Interviewer: The target is a helix-turn-helix transcriptional regulator from Prevotellaceae, possibly a single domain of it.

Target sequence: MSDEDWKELADTVEKTIPNFIPRLKNKLNDKDYQICLLIRLGFTTSLIARLLGLSDAAISKSRKTMLKKLCGKIGKPKDFDKYVLQIQ

Starting nanobody, numbered sequentially along the chain: QVQLVESGGGLVQAGGSLRLSCGASGTIFSDYILGWYRQASGKQRELVASILPNGGIAYADSVKGRFTISRDNAKNTVYLQMNSLKPEDTAVYYCKALTFEGSELYRYWGQGTQVTVSS

This is the structural model for those sequences.
Amino acid sequence: MSDEDWKELADTVEKTIPNFIPRLKNKLNDKDYQICLLIRLGFTTSLIARLLGLSDAAISKSRKTMLKKLCGKIGKPKDFDKYVLQIQ
Amino acid sequence: QVQLVESGGGLVQAGGSLRLSCGASGTIFSDYILGWYRQASGKQRELVASILPNGGIAYADSVKGRFTISRDNAKNTVYLQMNSLKPEDTAVYYCKALTFEGSELYRYWGQGTQVTVSS
């Protein structure tokens, strides 16, 4: 995906979900933020991995790491997805 | 290949209402980011409303409280209900869909439908 594609996708999600920037973008590097955008849209881990050029294992590790970093919890990657999907 | 077709535009008096529809062929809308944009003569195309696959909705400030976006995934259709129309709402209205095919993001635009609001 091009930088313009990422910008358009990000602009759409950020305008739709007011808390997305303060909870996530301000606290994450660009790669991890892109993972969160795609989780919020409901994409599968496999599609996210392919779009970012990462392994499924790398995506799962990032989700667990972000769960601990942002929520203070040790848990499964799906627990992070649940957190992201509830941001409004 | 997705084709988007808008309908429901026309001439209406200020204070009136119109409902725009945008149908898609050859696909299921459920995973698409959908939106309505408008372009008034001599102006840039602007976002009017968007709806995410999981139901998140945004409106331009100029239309909040007057316009409602909705989707019917069973009919592959997105709607824009426009109430309390003003002359400044006069524009060509475009349906837009964002989707992924493989690892690439695709954009589809309708051809547009004219909305004219007379005073």
């Amino acid at each position: 995906m091009s930088d313009e594609d990422w910008k358009e996708l990000a602009d759409t999600v950020e305008k739709t979900i007011p808390n997305f920037i303060p909870r996530l973008k301000n606290k994450l590097n660009d790669k991890d933020y892109q993972i969160c955008l795609l989780i919020r849209l409901g994409f599968t881990t496999s599609l996210i991995a392919r779009l970012l050029g990462l392994s499924d294992a790398a995506i799962s590790k990032s989700r667990k790491t972000m769960l601990k970093k942002l929520c203070g919890k040790i848990g499964k990657p799906k627990d992070f997805d649940k957190y992201v999907l509830q941001i409004q | 290949q997705v084709q988007l077709v808008e309908s429901g535009g026309g001439l209406v008096q200020a204070g009136g209402s119109l409902r725009l529809s945008c149908g898609a062929s050859g696909t299921i809308f459920s995973d698409y980011i959908l939106g309505w944009y408008r372009q008034a003569s001599g102006k840039q195309r602007e976002l009017v409303a968007s709806i995410l696959p999981n139901g998140g909705i945004a409106y331009a400030d100029s239309v909040k409280g007057r316009f409602t976006i909705s989707r019917d995934n069973a009919k592959n259709t997105v709607y824009l209900q426009m109430n309390s129309l003003k002359p400044e709402d006069t524009a060509v209205y475009y349906c837009k869909a964002l989707t992924f095919e493989g690892s690439e993001l695709y954009r589809y635009w309708g051809q547009g439908t004219q909305v004219t609001v007379s005073s």

Designer: Every structure and change in binding here is computed, not measured.

Interviewer: Take the binder substitutions N54A+L98I+G102D. Is binding up, down or flat?

Designer: Flat, by prediction. In CDR2, A54 trades asparagine's hydrogen bonds to target R40 for a backbone bond with target L41. In CDR3, I98 rests against target E8 as leucine did, and D102 finds no lasting partner. The starting design remains the reference, our best so far.

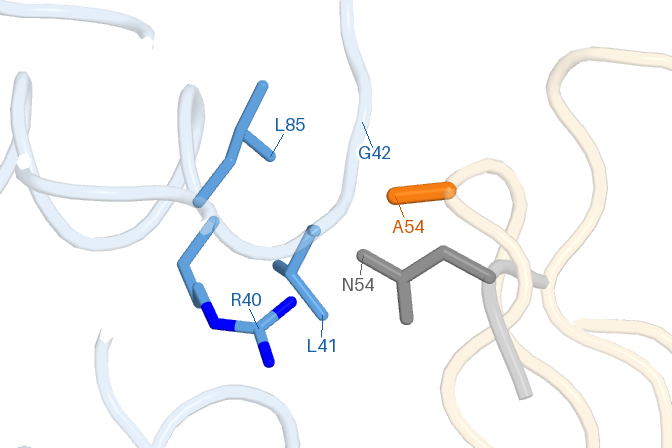
N54A beside target R40, L41 and G42, with the old side chain gray, the new one orange and target residues blue. These views use one predicted model apiece and draw its polar contacts as dashes; the text follows the consensus of the predictions, so the two can differ.

Interviewer: Does P53I+S103L hurt or help?

Designer: It helps greatly in the predictions, becoming the reference. Proline touched only target L41. I53 also reaches G42 and F43 and forms a backbone hydrogen bond with L41, perhaps using the amide hydrogen proline lacks. In CDR3, L103 packs against target R50 and L51, which serine only grazed. Both add nonpolar contact, so either could be responsible.

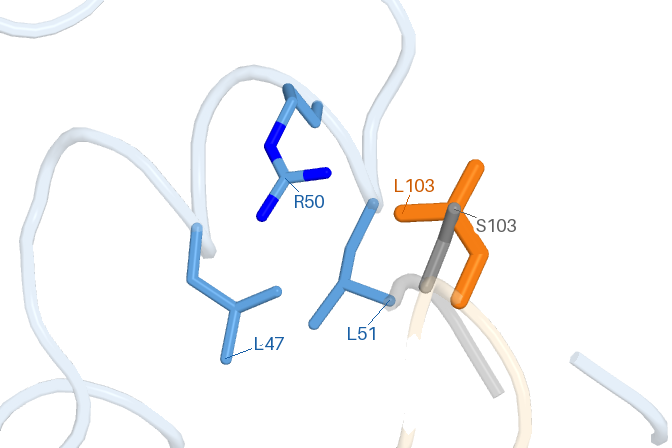
S103L with target L47, R50 and L51.

Interviewer: Would F100Y+L103R damage the interface?

Designer: Yes, binding likely suffers badly, so we keep the reference. Binder F100 nestles among target M1, L9, F43, L47 and L51, whereas tyrosine keeps only L47. R103 loses target L51 and brings positive charge beside R50, and the binder shifts. This greasy patch probably tolerates polar groups poorly.

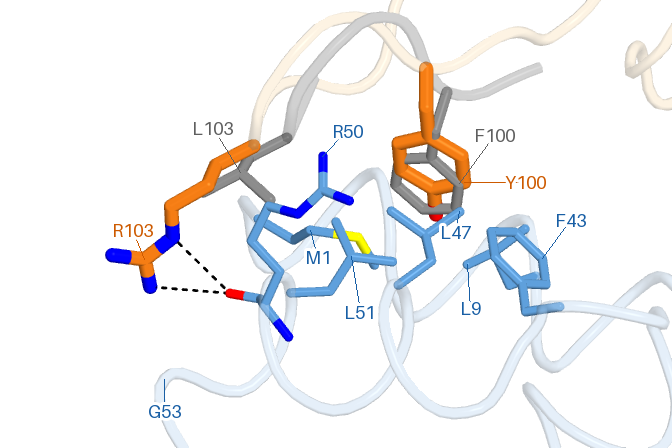
F100Y+L103R with target F43, L47, R50 and L51.

Interviewer: Which way does D31E+L52I+L98M move binding?

Designer: Up, as modelled, and this becomes the reference. The substituted residues keep their partners: E31 in CDR1 grazes target F43, I52 touches T16 and L41, and M98 touches E8. Elsewhere, binder F100 gains target L38 and binder A58 gains K15. The fit may improve subtly, but no single substitution can take credit.

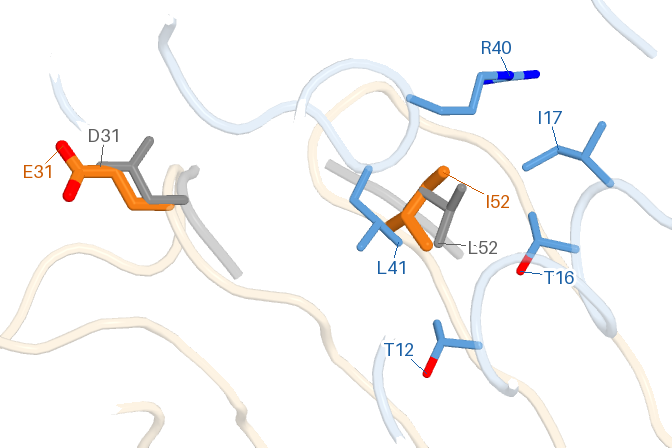
L52I+D31E with target T16, I17 and L41.

Interviewer: Is N54W+F100L+R107N a help or a hindrance?

Designer: A large predicted hindrance, and we discard it. W54 loses the hydrogen bond to target R40. L100 retains only M1 and F43 from the nonpolar patch. Neutral N107 replaces salt bridges to target D5 and E8 with a hydrogen bond to E8. Any of these losses could matter.

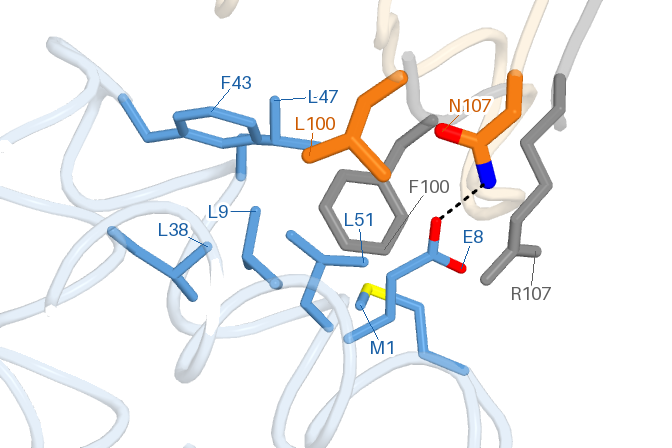
F100L+R107N with target M1, E8 and F43.

Interviewer: Does N54A alone do any damage?

Designer: No, it likely benefits binding, and becomes the reference. Binder 54 again swaps its bond to target R40 for a backbone bond with L41. A small side chain may let the backbones settle together. In the first step, the accompanying substitutions or the different surrounding loop may have masked that benefit.

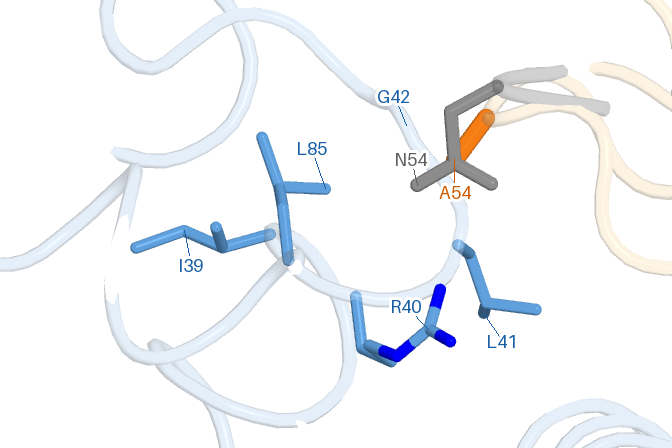
N54A with target R40, L41 and G42.

Interviewer: Up, down or flat for I52L+K96R?

Designer: Predicted binding goes down, so the reference stands. L52 keeps target T16 and L41 and adds I17, while R96 preserves lysine's salt bridge to target E8. These contacts don't explain the drop.

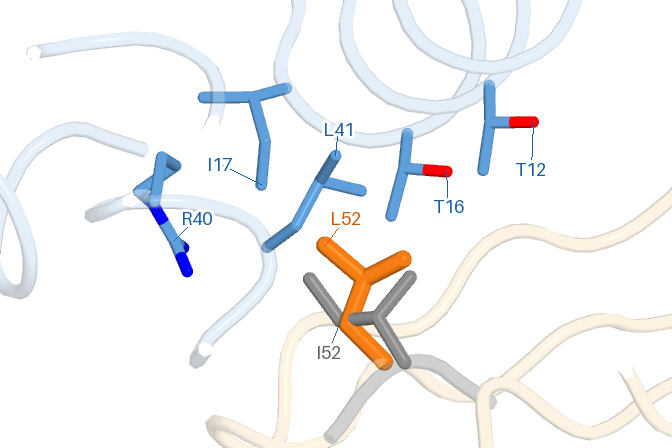
I52L with target T16, I17 and L41.

Interviewer: Does E104K help or hurt?

Designer: Neither, computationally, and E104 stays. Neither side chain holds a lasting contact with the target, which probably explains why reversing the charge matters so little.

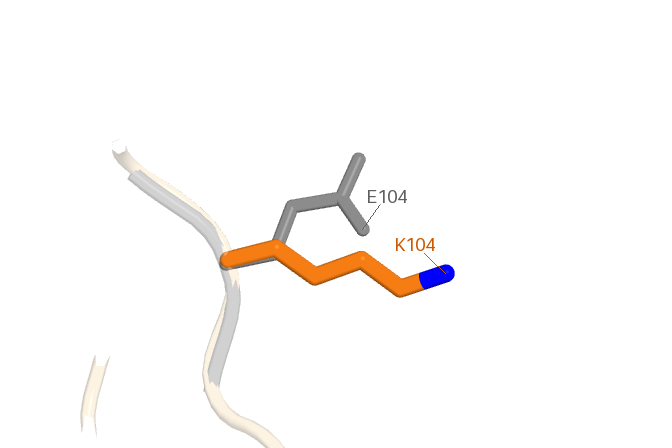
E104K, with no target residue near enough to draw.

Interviewer: Is I57T harmful to the interface?

Designer: No, binding likely holds. Isoleucine and threonine both merely brush target T16, so this CDR2 position seems peripheral. We retain I57.

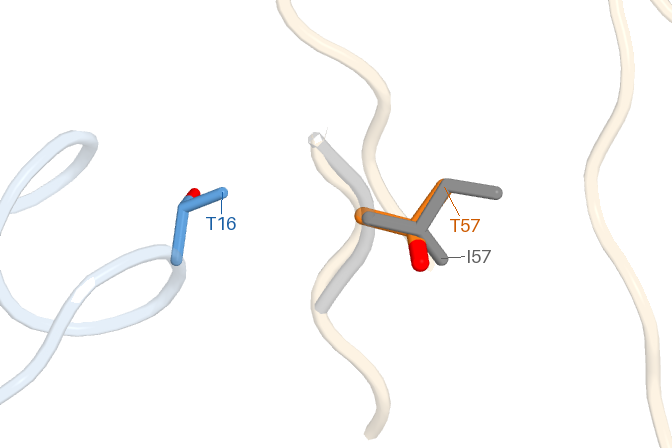
I57T beside target T16.

Interviewer: Where does S50Y+F100V+G102M take binding?

Designer: Down, in the model, leaving the reference unchanged. Y50 gains target T12, and M102 finds no stable partner. V100 keeps target M1, F43 and L51 but loses L9, L38 and L47. Valine is plausibly too short to span the patch, though this step doesn't isolate it.

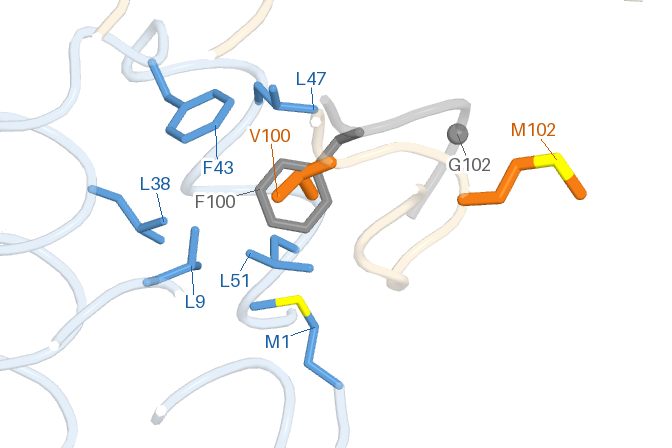
F100V+G102M with target L9, L38, F43 and L47.

Interviewer: Would I53F hurt or help?

Designer: It hurts predicted binding severely, so I53 stays. The ring reaches target L85 and a hydrogen bond to R40 appears, but contact with F43 goes. So do the backbone bonds from binder 53 and 54 to target L41. The bulkier side chain seems to push CDR2 out of alignment.

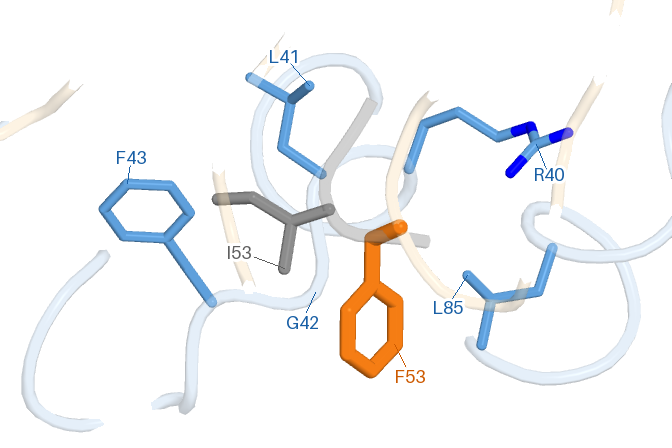
I53F with target L41, G42, F43 and L85.

Interviewer: Could A58N+F100Y+L103F damage the interface?

Designer: Yes, the expected loss is large, and none carries forward. N58 adds target T16 to its K15 contact, but Y100 again keeps only target L47, and F103 loses L51. Position 103 stays nonpolar this time, which strengthens the suspicion against tyrosine at 100.

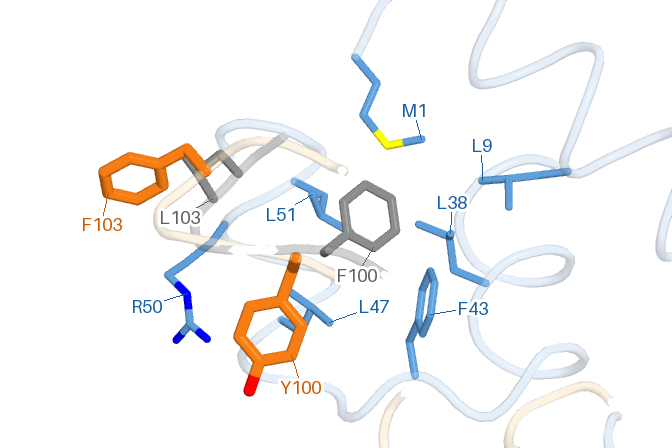
F100Y+L103F with target F43, L47, R50 and L51.

Interviewer: Does binding rise, fall or hold with I33N+G56I+M98F?

Designer: It falls sharply in the prediction, so the reference remains. In CDR1, N33 hydrogen-bonds to target L41 but loses isoleucine's contact with F43. I56 reaches target L85, and F98 moves from E8 onto L9, T12, L41 and F43. Meanwhile, binder 53 and 54 lose their backbone bonds to L41. The added packing apparently cannot compensate.

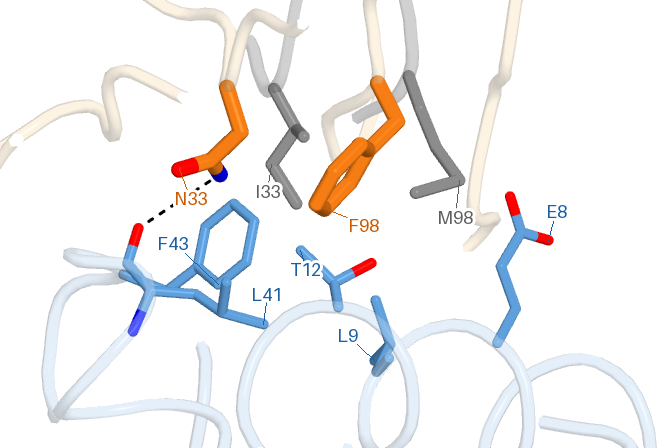
M98F+I33N with target L9, T12, L41 and F43.

Interviewer: Help or harm from F100Y+L105I?

Designer: Substantial predicted harm, and we keep neither. Y100 touches only target F43 and L47, while I105 retains D5 and exchanges L9 for M1. Binder I53 also loses its hold on target L41, G42 and F43. Tyrosine's hydroxyl may be costly to bury here, although Y100 always comes with other substitutions.

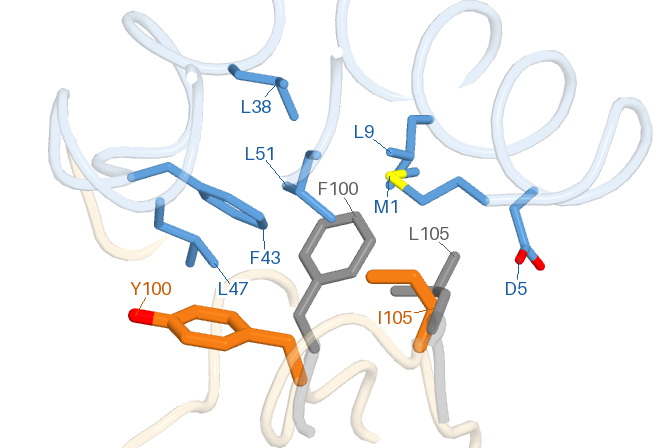
F100Y+L105I with target M1, D5, F43 and L47.

Interviewer: Does A58N by itself weaken the interface?

Designer: No, binding likely holds, and the reference is unchanged. Asparagine keeps target K15 and adds T16 without apparent benefit. That suggests the earlier loss with A58N came from F100Y, L103F or both.

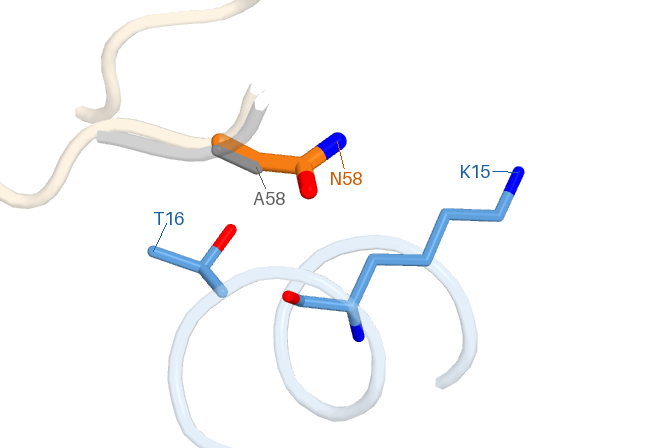
A58N with target K15 and T16.

Interviewer: And A58S: up, down or flat?

Designer: Flat, as computed, so A58 stays. Serine keeps the contact with target K15 and adds a hydrogen bond to its backbone, perhaps merely replacing one with water.

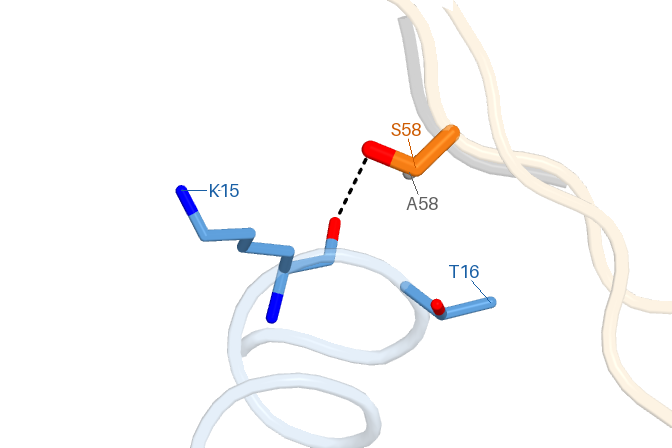
A58S with target K15 and T16.

Interviewer: Which design comes out best overall?

Designer: The one carrying D31E+L52I+P53I+N54A+L98M+S103L. It is predicted to bind far better than the start, with a confidently modelled interface.

Its sequence: QVQLVESGGGLVQAGGSLRLSCGASGTIFSEYILGWYRQASGKQRELVASIIIAGGIAYADSVKGRFTISRDNAKNTVYLQMNSLKPEDTAVYYCKAMTFEGLELYRYWGQGTQVTVSS

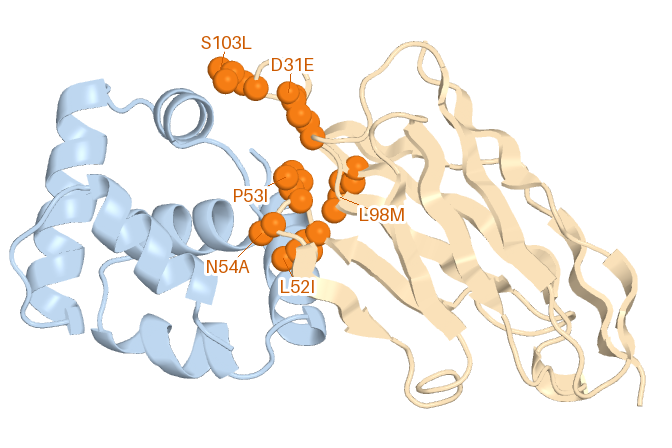
The final complex, with the target pale blue, the binder pale orange and side chains that differ from the start as orange spheres.

Interviewer: What does this target want from a binder?

Designer: The predictions favor nonpolar packing supported by backbone hydrogen bonds. Binder F100 covers target M1, L9, L38, F43, L47 and L51, flanked by leucines at 103 and 105. Isoleucines at binder 33, 52 and 53 gather around target L41 and F43, and a small alanine at 54 joins I53 in bonding to L41's backbone. Positive K96 and R107 complement the acidic helix bearing target D5 and E8, with binder M98 resting on E8. Binder 57, 58 and 104 tolerate the alternatives tried.

The clearest thing to avoid is an aromatic ring at binder 53. Tyrosine or smaller side chains at 100, arginine or phenylalanine at 103, and losing the charge at 107 also look unfavorable, though that evidence comes from combined substitutions.